# Tuning a minibinder against an HxlR-type helix-turn-helix protein

The target is an HTH HxlR-type domain-containing protein from Actinomycetes, and the sequence used here may represent just one domain of it.

Target sequence: MIHEPRSSCPINRCLEALGDQWSLLILRDIALHDRRSFREILGGNAEHISAPVLSRRLTDLTTSGFLTKVDAPRGKQGRYSLTDLGLATIPLLVELSRLGGLIDPATEDADGLLTMDDAEIKERTEALRARHLGSAG

Starting binder, 67 residues: MTFRELFEELKKSKPMSIVFKALIDFTEDDDVYELLFRGHKEYKNDPDVTDEDNIDFLYNLIDEFEN

The two are predicted to dock like this:
Amino acid sequence: MIHEPRSSCPINRCLEALGDQWSLLILRDIALHDRRSFREILGGNAEHISAPVLSRRLTDLTTSGFLTKVDAPRGKQGRYSLTDLGLATIPLLVELSRLGGLIDPATEDADGLLTMDDAEIKERTEALRARHLGSAG
Amino acid sequence: MTFRELFEELKKSKPMSIVFKALIDFTEDDDVYELLFRGHKEYKNDPDVTDEDNIDFLYNLIDEFEN
């Protein structure tokens, strides 16, 4: 549950929504690694998120409007899709990767974020938009 | 008795460790068993996991199992 904002600063509102250790990494897993279900994210997360934390963070991201969830038949997993707000985090992930590399030069750009120019970022974002908002993919 | 009915009754008065153990013993679905067992082990080994995280996890699992 999100409490009343501490201030009207938009940076603060971003941190209140995404400022834990997991929310942006979950969005990375969905956007960049095409992990669309609870089990796919749980099994693929490089930072080893626990199942209860992942569940709560996915619920919060969905309630906050970054994701939608399409329910599945019994015994099958629901699928998560990025919304336009979720897609808007992609430039932020690029900047986090850039800053992370400045903080620690031993980091690796495994997702190729630092080699993409603005046009490439736009193209990949539009492809993701089509996949996530245009169909149950 | 359903999975949901058992969970709702237990969470009223039992600590999360007992809730997880009872649900693990109740399920006959291998996929549900695996997630319950993993979640139980992880919350016990991670002091940052809250009861609210566990409750959310268990409700979401029950919803997927019962749908």

The site centers on a target helix bearing A51, P52, V53, S55, R56, R57 and T59, with F38, R39 and L42 on another helical stretch and loops around the edges. The binder meets it with helix 3, helix 4 and the loop between them. All structures and outcomes here are model predictions, and experiments might show something different.

Each mutant is compared with the parent sequence, meaning the best design so far. Mutations always refer to binder residues.

## Helix 3 and the C-terminal tip

The first mutant, K44L in helix 3, is predicted to bind far worse. K44 has no lasting contact with the target, yet with leucine there the binder cannot be placed reliably. The contacts do not explain this, though replacing a charged side chain with a greasy one might disturb the binder itself.

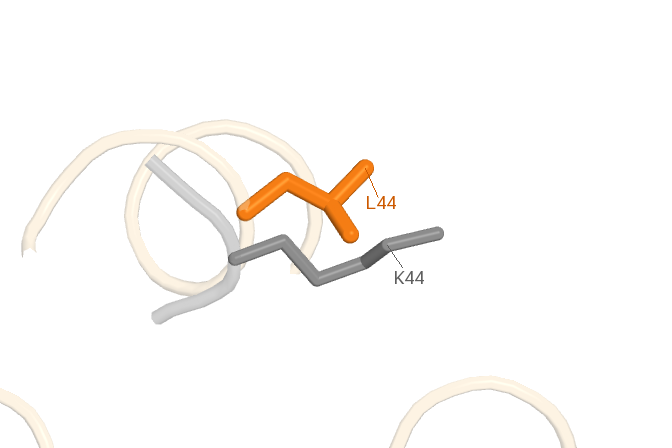
K44L, with no target residue near enough to draw; close-ups show the old side chain in gray, the new in orange and target residues in blue. Dashes in these pictures mark polar contacts in a single prediction; the text counts only contacts that most of the models share.

R38K, also in helix 3, is computed to be strongly unfavorable. The arginine lies against target L42, whereas the lysine mutant has no dependable binding mode. Both are positive, so arginine's longer reach and flat guanidinium group may matter more than its charge.

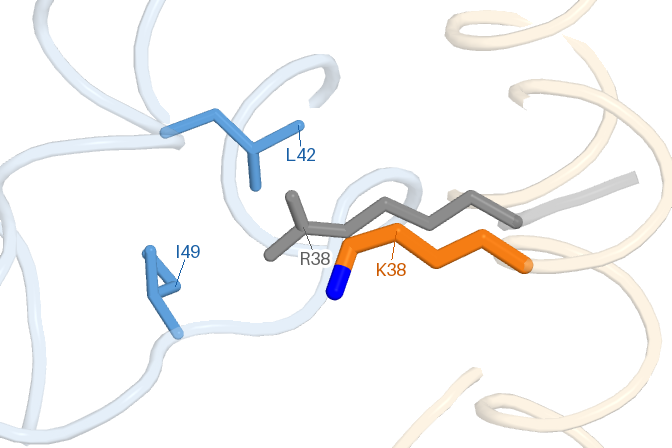
R38K beside target L42 and I49.

With N67Q at the C-terminus, predicted affinity is about the same. Both amides only graze target R74, and the mutant loses the salt bridge from binder E64 to target K69 at no evident net cost. The starting design remains the parent sequence.

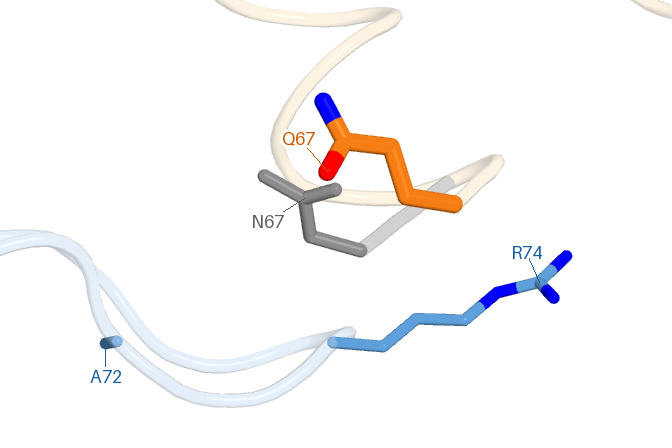
N67Q near target A72 and R74.

## The start of helix 4 and its surroundings

E52I is predicted to weaken binding sharply. E52, in helix 4, rests against target R56 and forms a salt bridge with it, while the isoleucine mutant has no well-defined position on the target. A branched hydrocarbon may be a poor neighbor for that arginine.

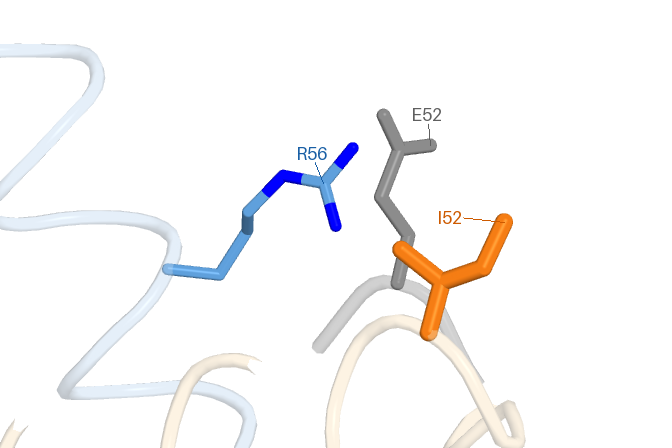
E52I opposite target R56.

Combining L35Y in helix 3 with D53Q in helix 4 gives what is expected to be a much weaker binder. In the parent sequence, L35 leans on target R39, and D53 touches P52 while pairing its charge with R56 and R57. The mutant's placement is uncertain. Added bulk at 35 or lost charge at 53 could be responsible, and the two cannot be separated.

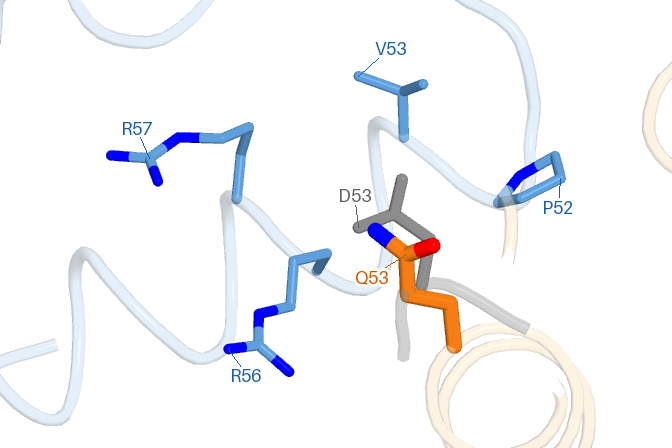
D53Q among target P52, V53, R56 and R57.

For F7L, back in helix 1, predicted affinity is far lower. F7 makes no sustained contact with the target, but no convincing complex emerges for the mutant. Any effect is presumably indirect, and the interface offers no explanation.

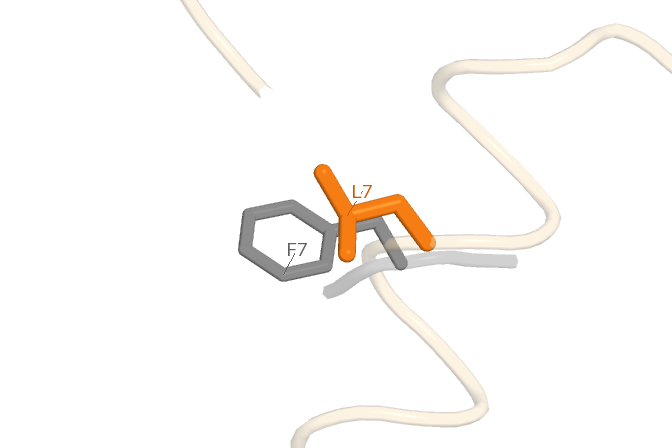
F7L, with no target residue close enough to show.

N54D in helix 4 is predicted to bind much worse. The asparagine only brushes target P52, and with aspartate the binding mode becomes uncertain. The shape hardly changes, but a negative charge joins binder E52 and D53, so repulsion within the binder is one possibility. None of these mutations is kept.

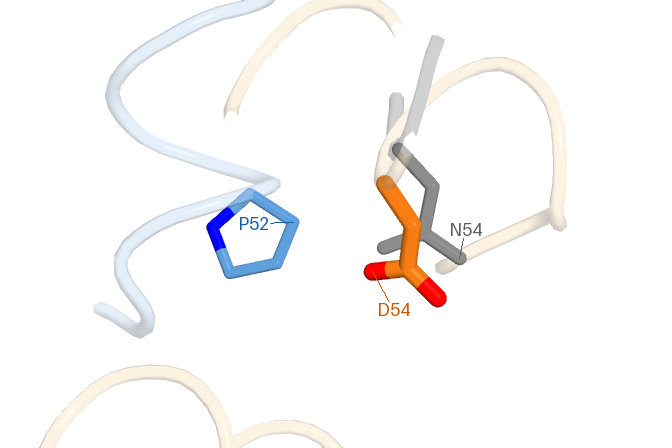
N54D next to target P52.

## The connecting loop and the flanking helices

D48E, in the loop between helices 3 and 4, is computed to be favorable. The aspartate has no regular partner on the target, whereas glutamate hydrogen-bonds to target W22. An extra methylene plausibly gives the same carboxylate the reach it needs. Elsewhere, binder F65 settles against target G75. This mutant becomes the parent sequence.

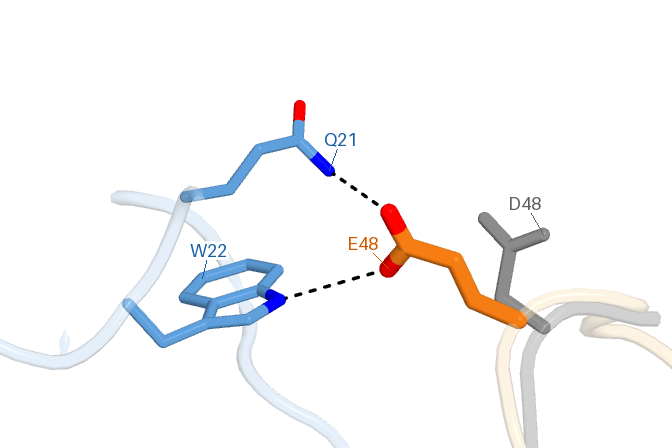
D48E near target Q21 and W22.

Together, D53N and F57H in helix 4 are predicted to weaken binding greatly. D53 now sits against target P52, V53 and R56, with a salt bridge to R57. F57 nestles among target F38, A51, P52 and S55, and its backbone hydrogen-bonds to S55. The mutant, which cannot be positioned with confidence, gives up a charge and puts a polar ring in a largely nonpolar patch. Either could be costly.

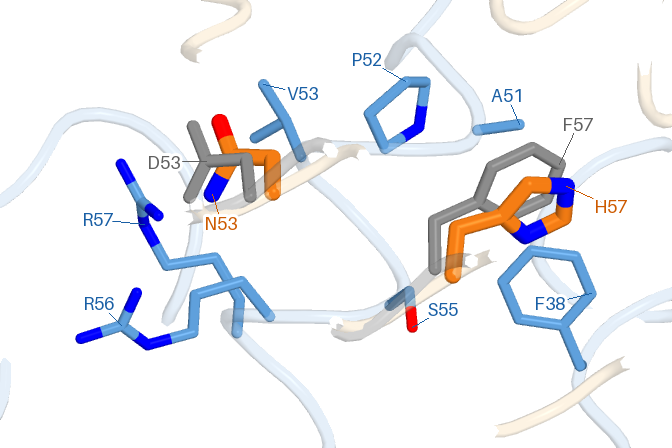
F57H and D53N laid onto the earlier design's pose, with target F38, A51, P52, V53, S55, R56 and R57.

Pairing F7L with D56V leaves predicted affinity essentially unchanged. D56, in helix 4, hydrogen-bonds to target S55, T59 and the backbone of R56. Valine offers only nonpolar contact, with S55 and R56, and the backbone bond from binder F57 to S55 also disappears. L7 stays clear of the target. Since F7L alone fared so poorly earlier, its effect seems to depend on context. Neither mutation is carried forward.

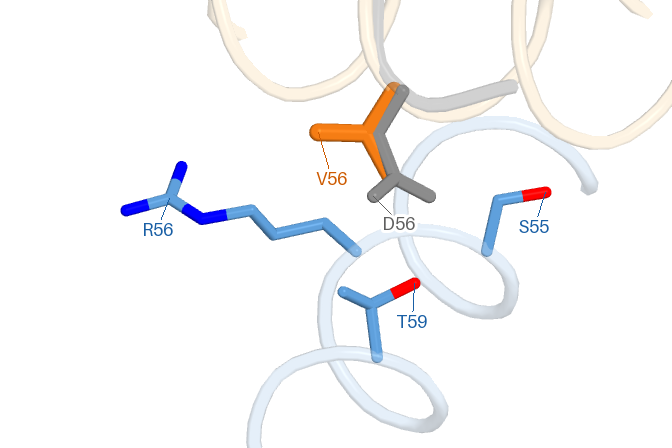
D56V facing target S55, R56 and T59.

The loop mutant V49H is expected to be a far weaker binder. Valine sits against the ring of target P52, and histidine leaves the complex poorly defined. A compact nonpolar side chain probably suits the proline better than a larger, polar one.

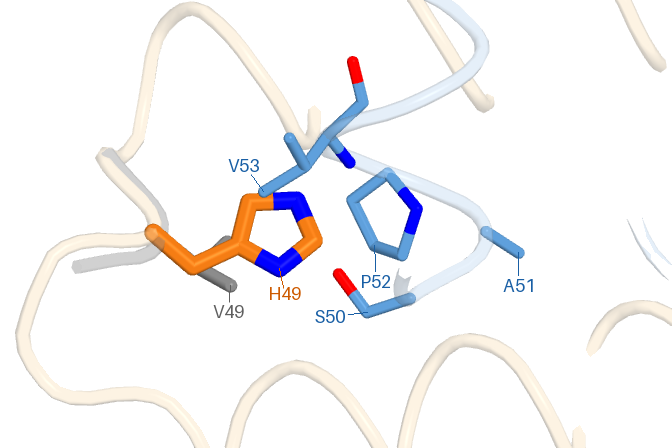
V49H laid onto the earlier design's pose, with target S50, A51, P52 and V53.

E48S with F57H is computed to be highly unfavorable. Serine is probably too short to reproduce the hydrogen bond from E48 to target W22, and histidine again replaces the phenyl ring beside target F38 and P52. No reliable arrangement is found, and the loss cannot be assigned to either mutation alone.

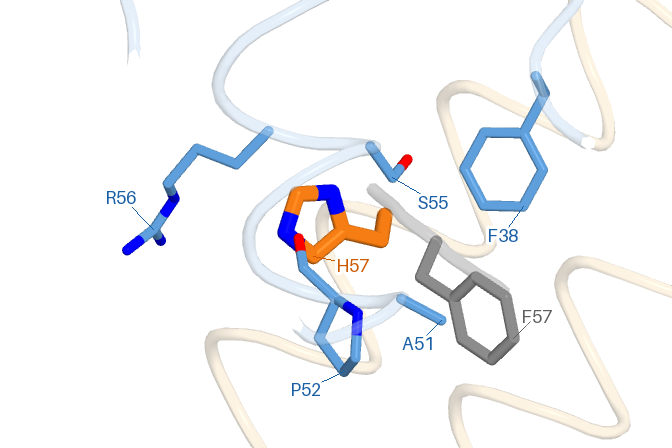
F57H among target F38, A51, P52, S55 and R56.

R38K, made this time on the parent sequence carrying E48, is predicted to bind far worse. Arginine still lies along target L42, and lysine again leaves the binder without a trustworthy placement. The repeated result suggests a real preference for arginine in the model. The D48E design remains the parent sequence.

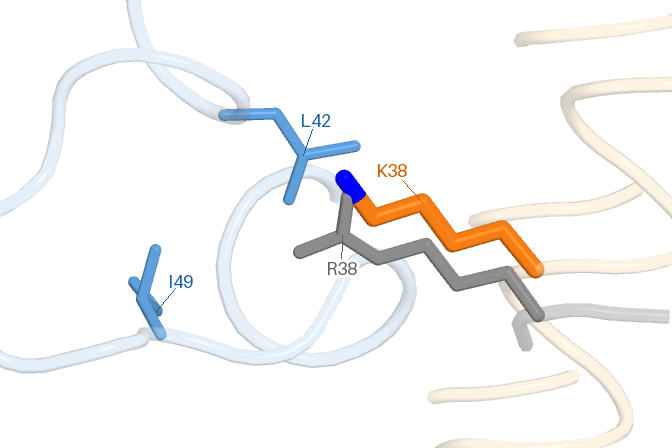
R38K in the E48 background, beside target L42 and I49.

## The face opposite target S55 and R56

With F37V and D56V together, predicted affinity is higher. Position 37, in helix 3, has no steady contact with the target as either residue. V56 replaces the aspartate's hydrogen bonds with close contact against target S55, R56 and T59, while binder F57 and N60 lose their hydrogen bonds to S55.

Valine may fit well against the nonpolar portions of those target residues, and F37V may adjust the binder's own packing. D56V is never tested alone, and it gave no gain alongside F7L, so the credit belongs to the pair. Both enter the parent sequence.

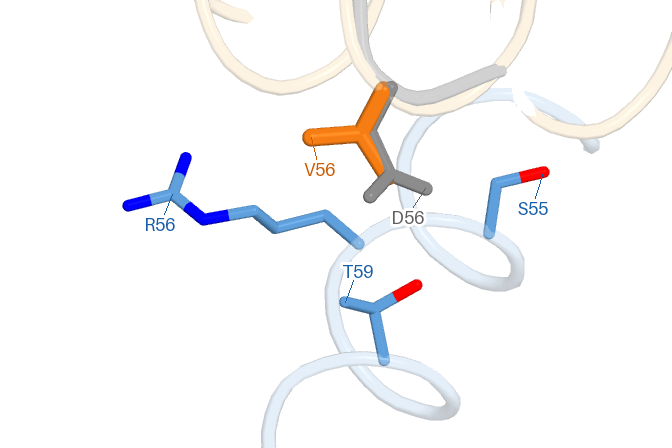
D56V, from the mutant that also carries F37V, against target S55, R56 and T59.

E52K makes little difference to predicted binding. In this parent sequence, E52 touches target R56 without a salt bridge, and lysine keeps that contact despite bringing like charges close. Set beside E52I, this suggests that a long, flexible, polar side chain matters more here than the sign of its charge, although the backgrounds differ. E52 stays.

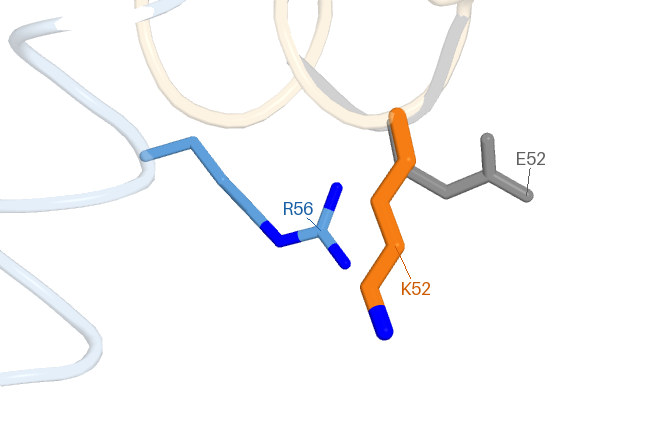
E52K alongside target R56.

The double mutant T50F and F57V is expected to be a much weaker binder. T50, in the loop, only skims target R56, while F57 covers target F38, A51, P52 and S55. The mutant has no credible binding mode. Valine may be too small for that patch, but a bulky ring in the loop could also interfere, so both are dropped.

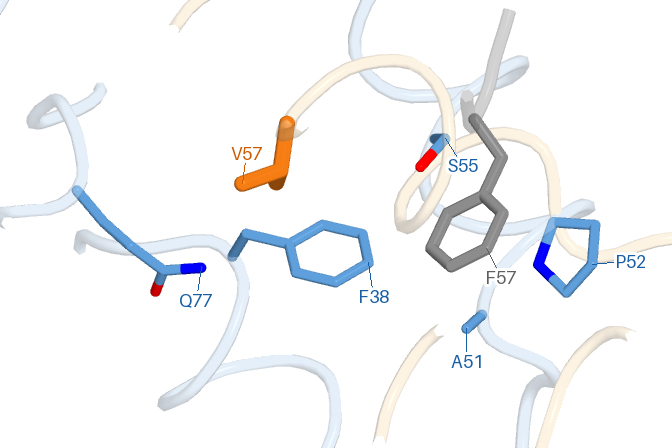
F57V laid onto the earlier design's pose, with target F38, A51, P52, S55 and Q77.

## Around target S50, P52 and G75

E42D in helix 3 is predicted to strengthen binding. Like glutamate, aspartate touches target S50 and hydrogen-bonds to the backbone of A51. The gains appear nearby, where binder R38 bonds to the backbone of target I49 and binder D46 bonds to S50. The shorter side chain may draw this region closer to the target. D42 joins the parent sequence.

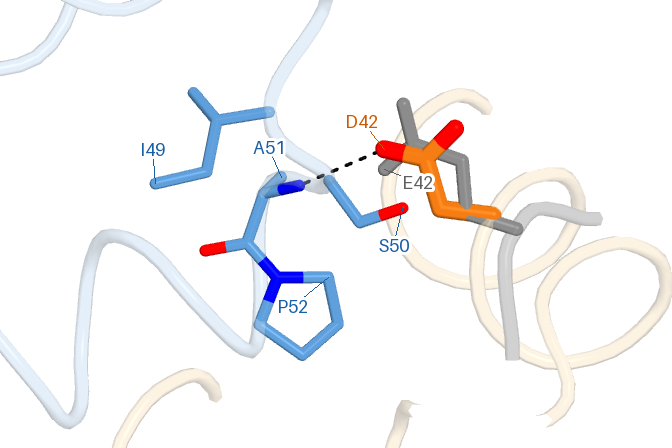
E42D beside target I49, S50, A51 and P52.

For N54Y, predicted affinity is much lower. Tyrosine, like asparagine, makes only glancing contact with target P52. Binder D42, E48 and N60 pick up contacts with target P52, V53 and S55 respectively, while binder D53 loses touch with V53 and V56 with S55. The ring may shift helix 4, but these exchanges do not clearly account for so large a loss. N54 is retained.

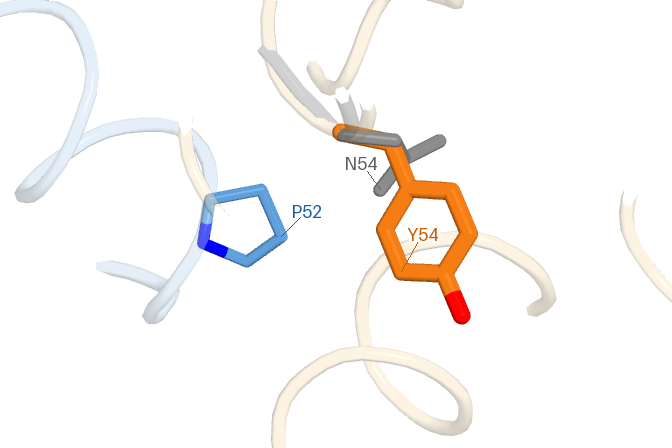
N54Y next to target P52.

F65Y, near the end of helix 4, is computed to be roughly neutral. Phenylalanine in this parent sequence just reaches target R74, whereas tyrosine rests on G75. A new contact at the rim evidently need not bring a benefit, and F65 stays.

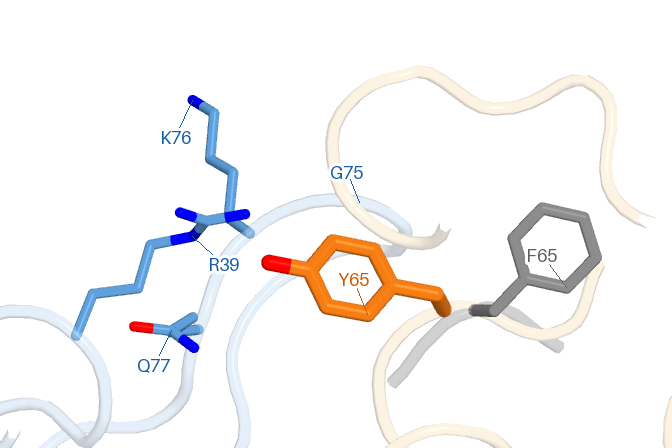
F65Y near target R39, G75, K76 and Q77.

## The whole interface

The best design overall carries F37V, E42D, D48E and D56V. It is predicted to bind far better than the starting design, with a confidently modelled interface.

Final sequence: MTFRELFEELKKSKPMSIVFKALIDFTEDDDVYELLVRGHKDYKNDPEVTDEDNIVFLYNLIDEFEN

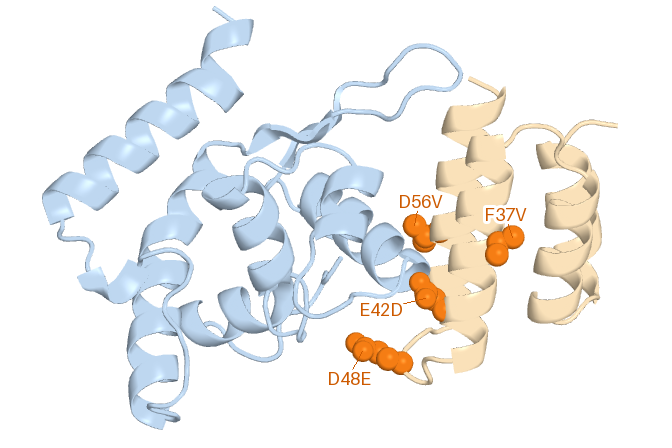
The final complex, with the target in pale blue, the binder in pale orange and side chains that differ from the start as orange spheres.

The predictions favor nonpolar cover at the center of the site, with binder F57 over target F38, A51, P52 and S55, and a compact V49 against P52. Valine at 56 suits target S55 and R56 when accompanied by V37. Around this center, acidic binder residues meet target arginines: D31 and E34 pair with R39, which L35 also touches, and D53 pairs with R56. Every mutant altering L35, D53 or F57 is predicted to bind much worse, though each carries a second mutation.

At the polar edges, the predictions favor side chains of the appropriate length. Binder position 48 does best with a glutamate that reaches target W22, position 42 with the shorter aspartate at S50 and A51, and position 38 with arginine along L42 and I49. Position 52 tolerates glutamate or lysine, and the tested changes at 65 and 67 matter little.

The predictions argue against lysine at binder position 38, histidine at 49 and isoleucine at 52. They also disfavor leucine at 44 and aspartate or tyrosine at 54, so a residue with little or no target contact should not be assumed free to change.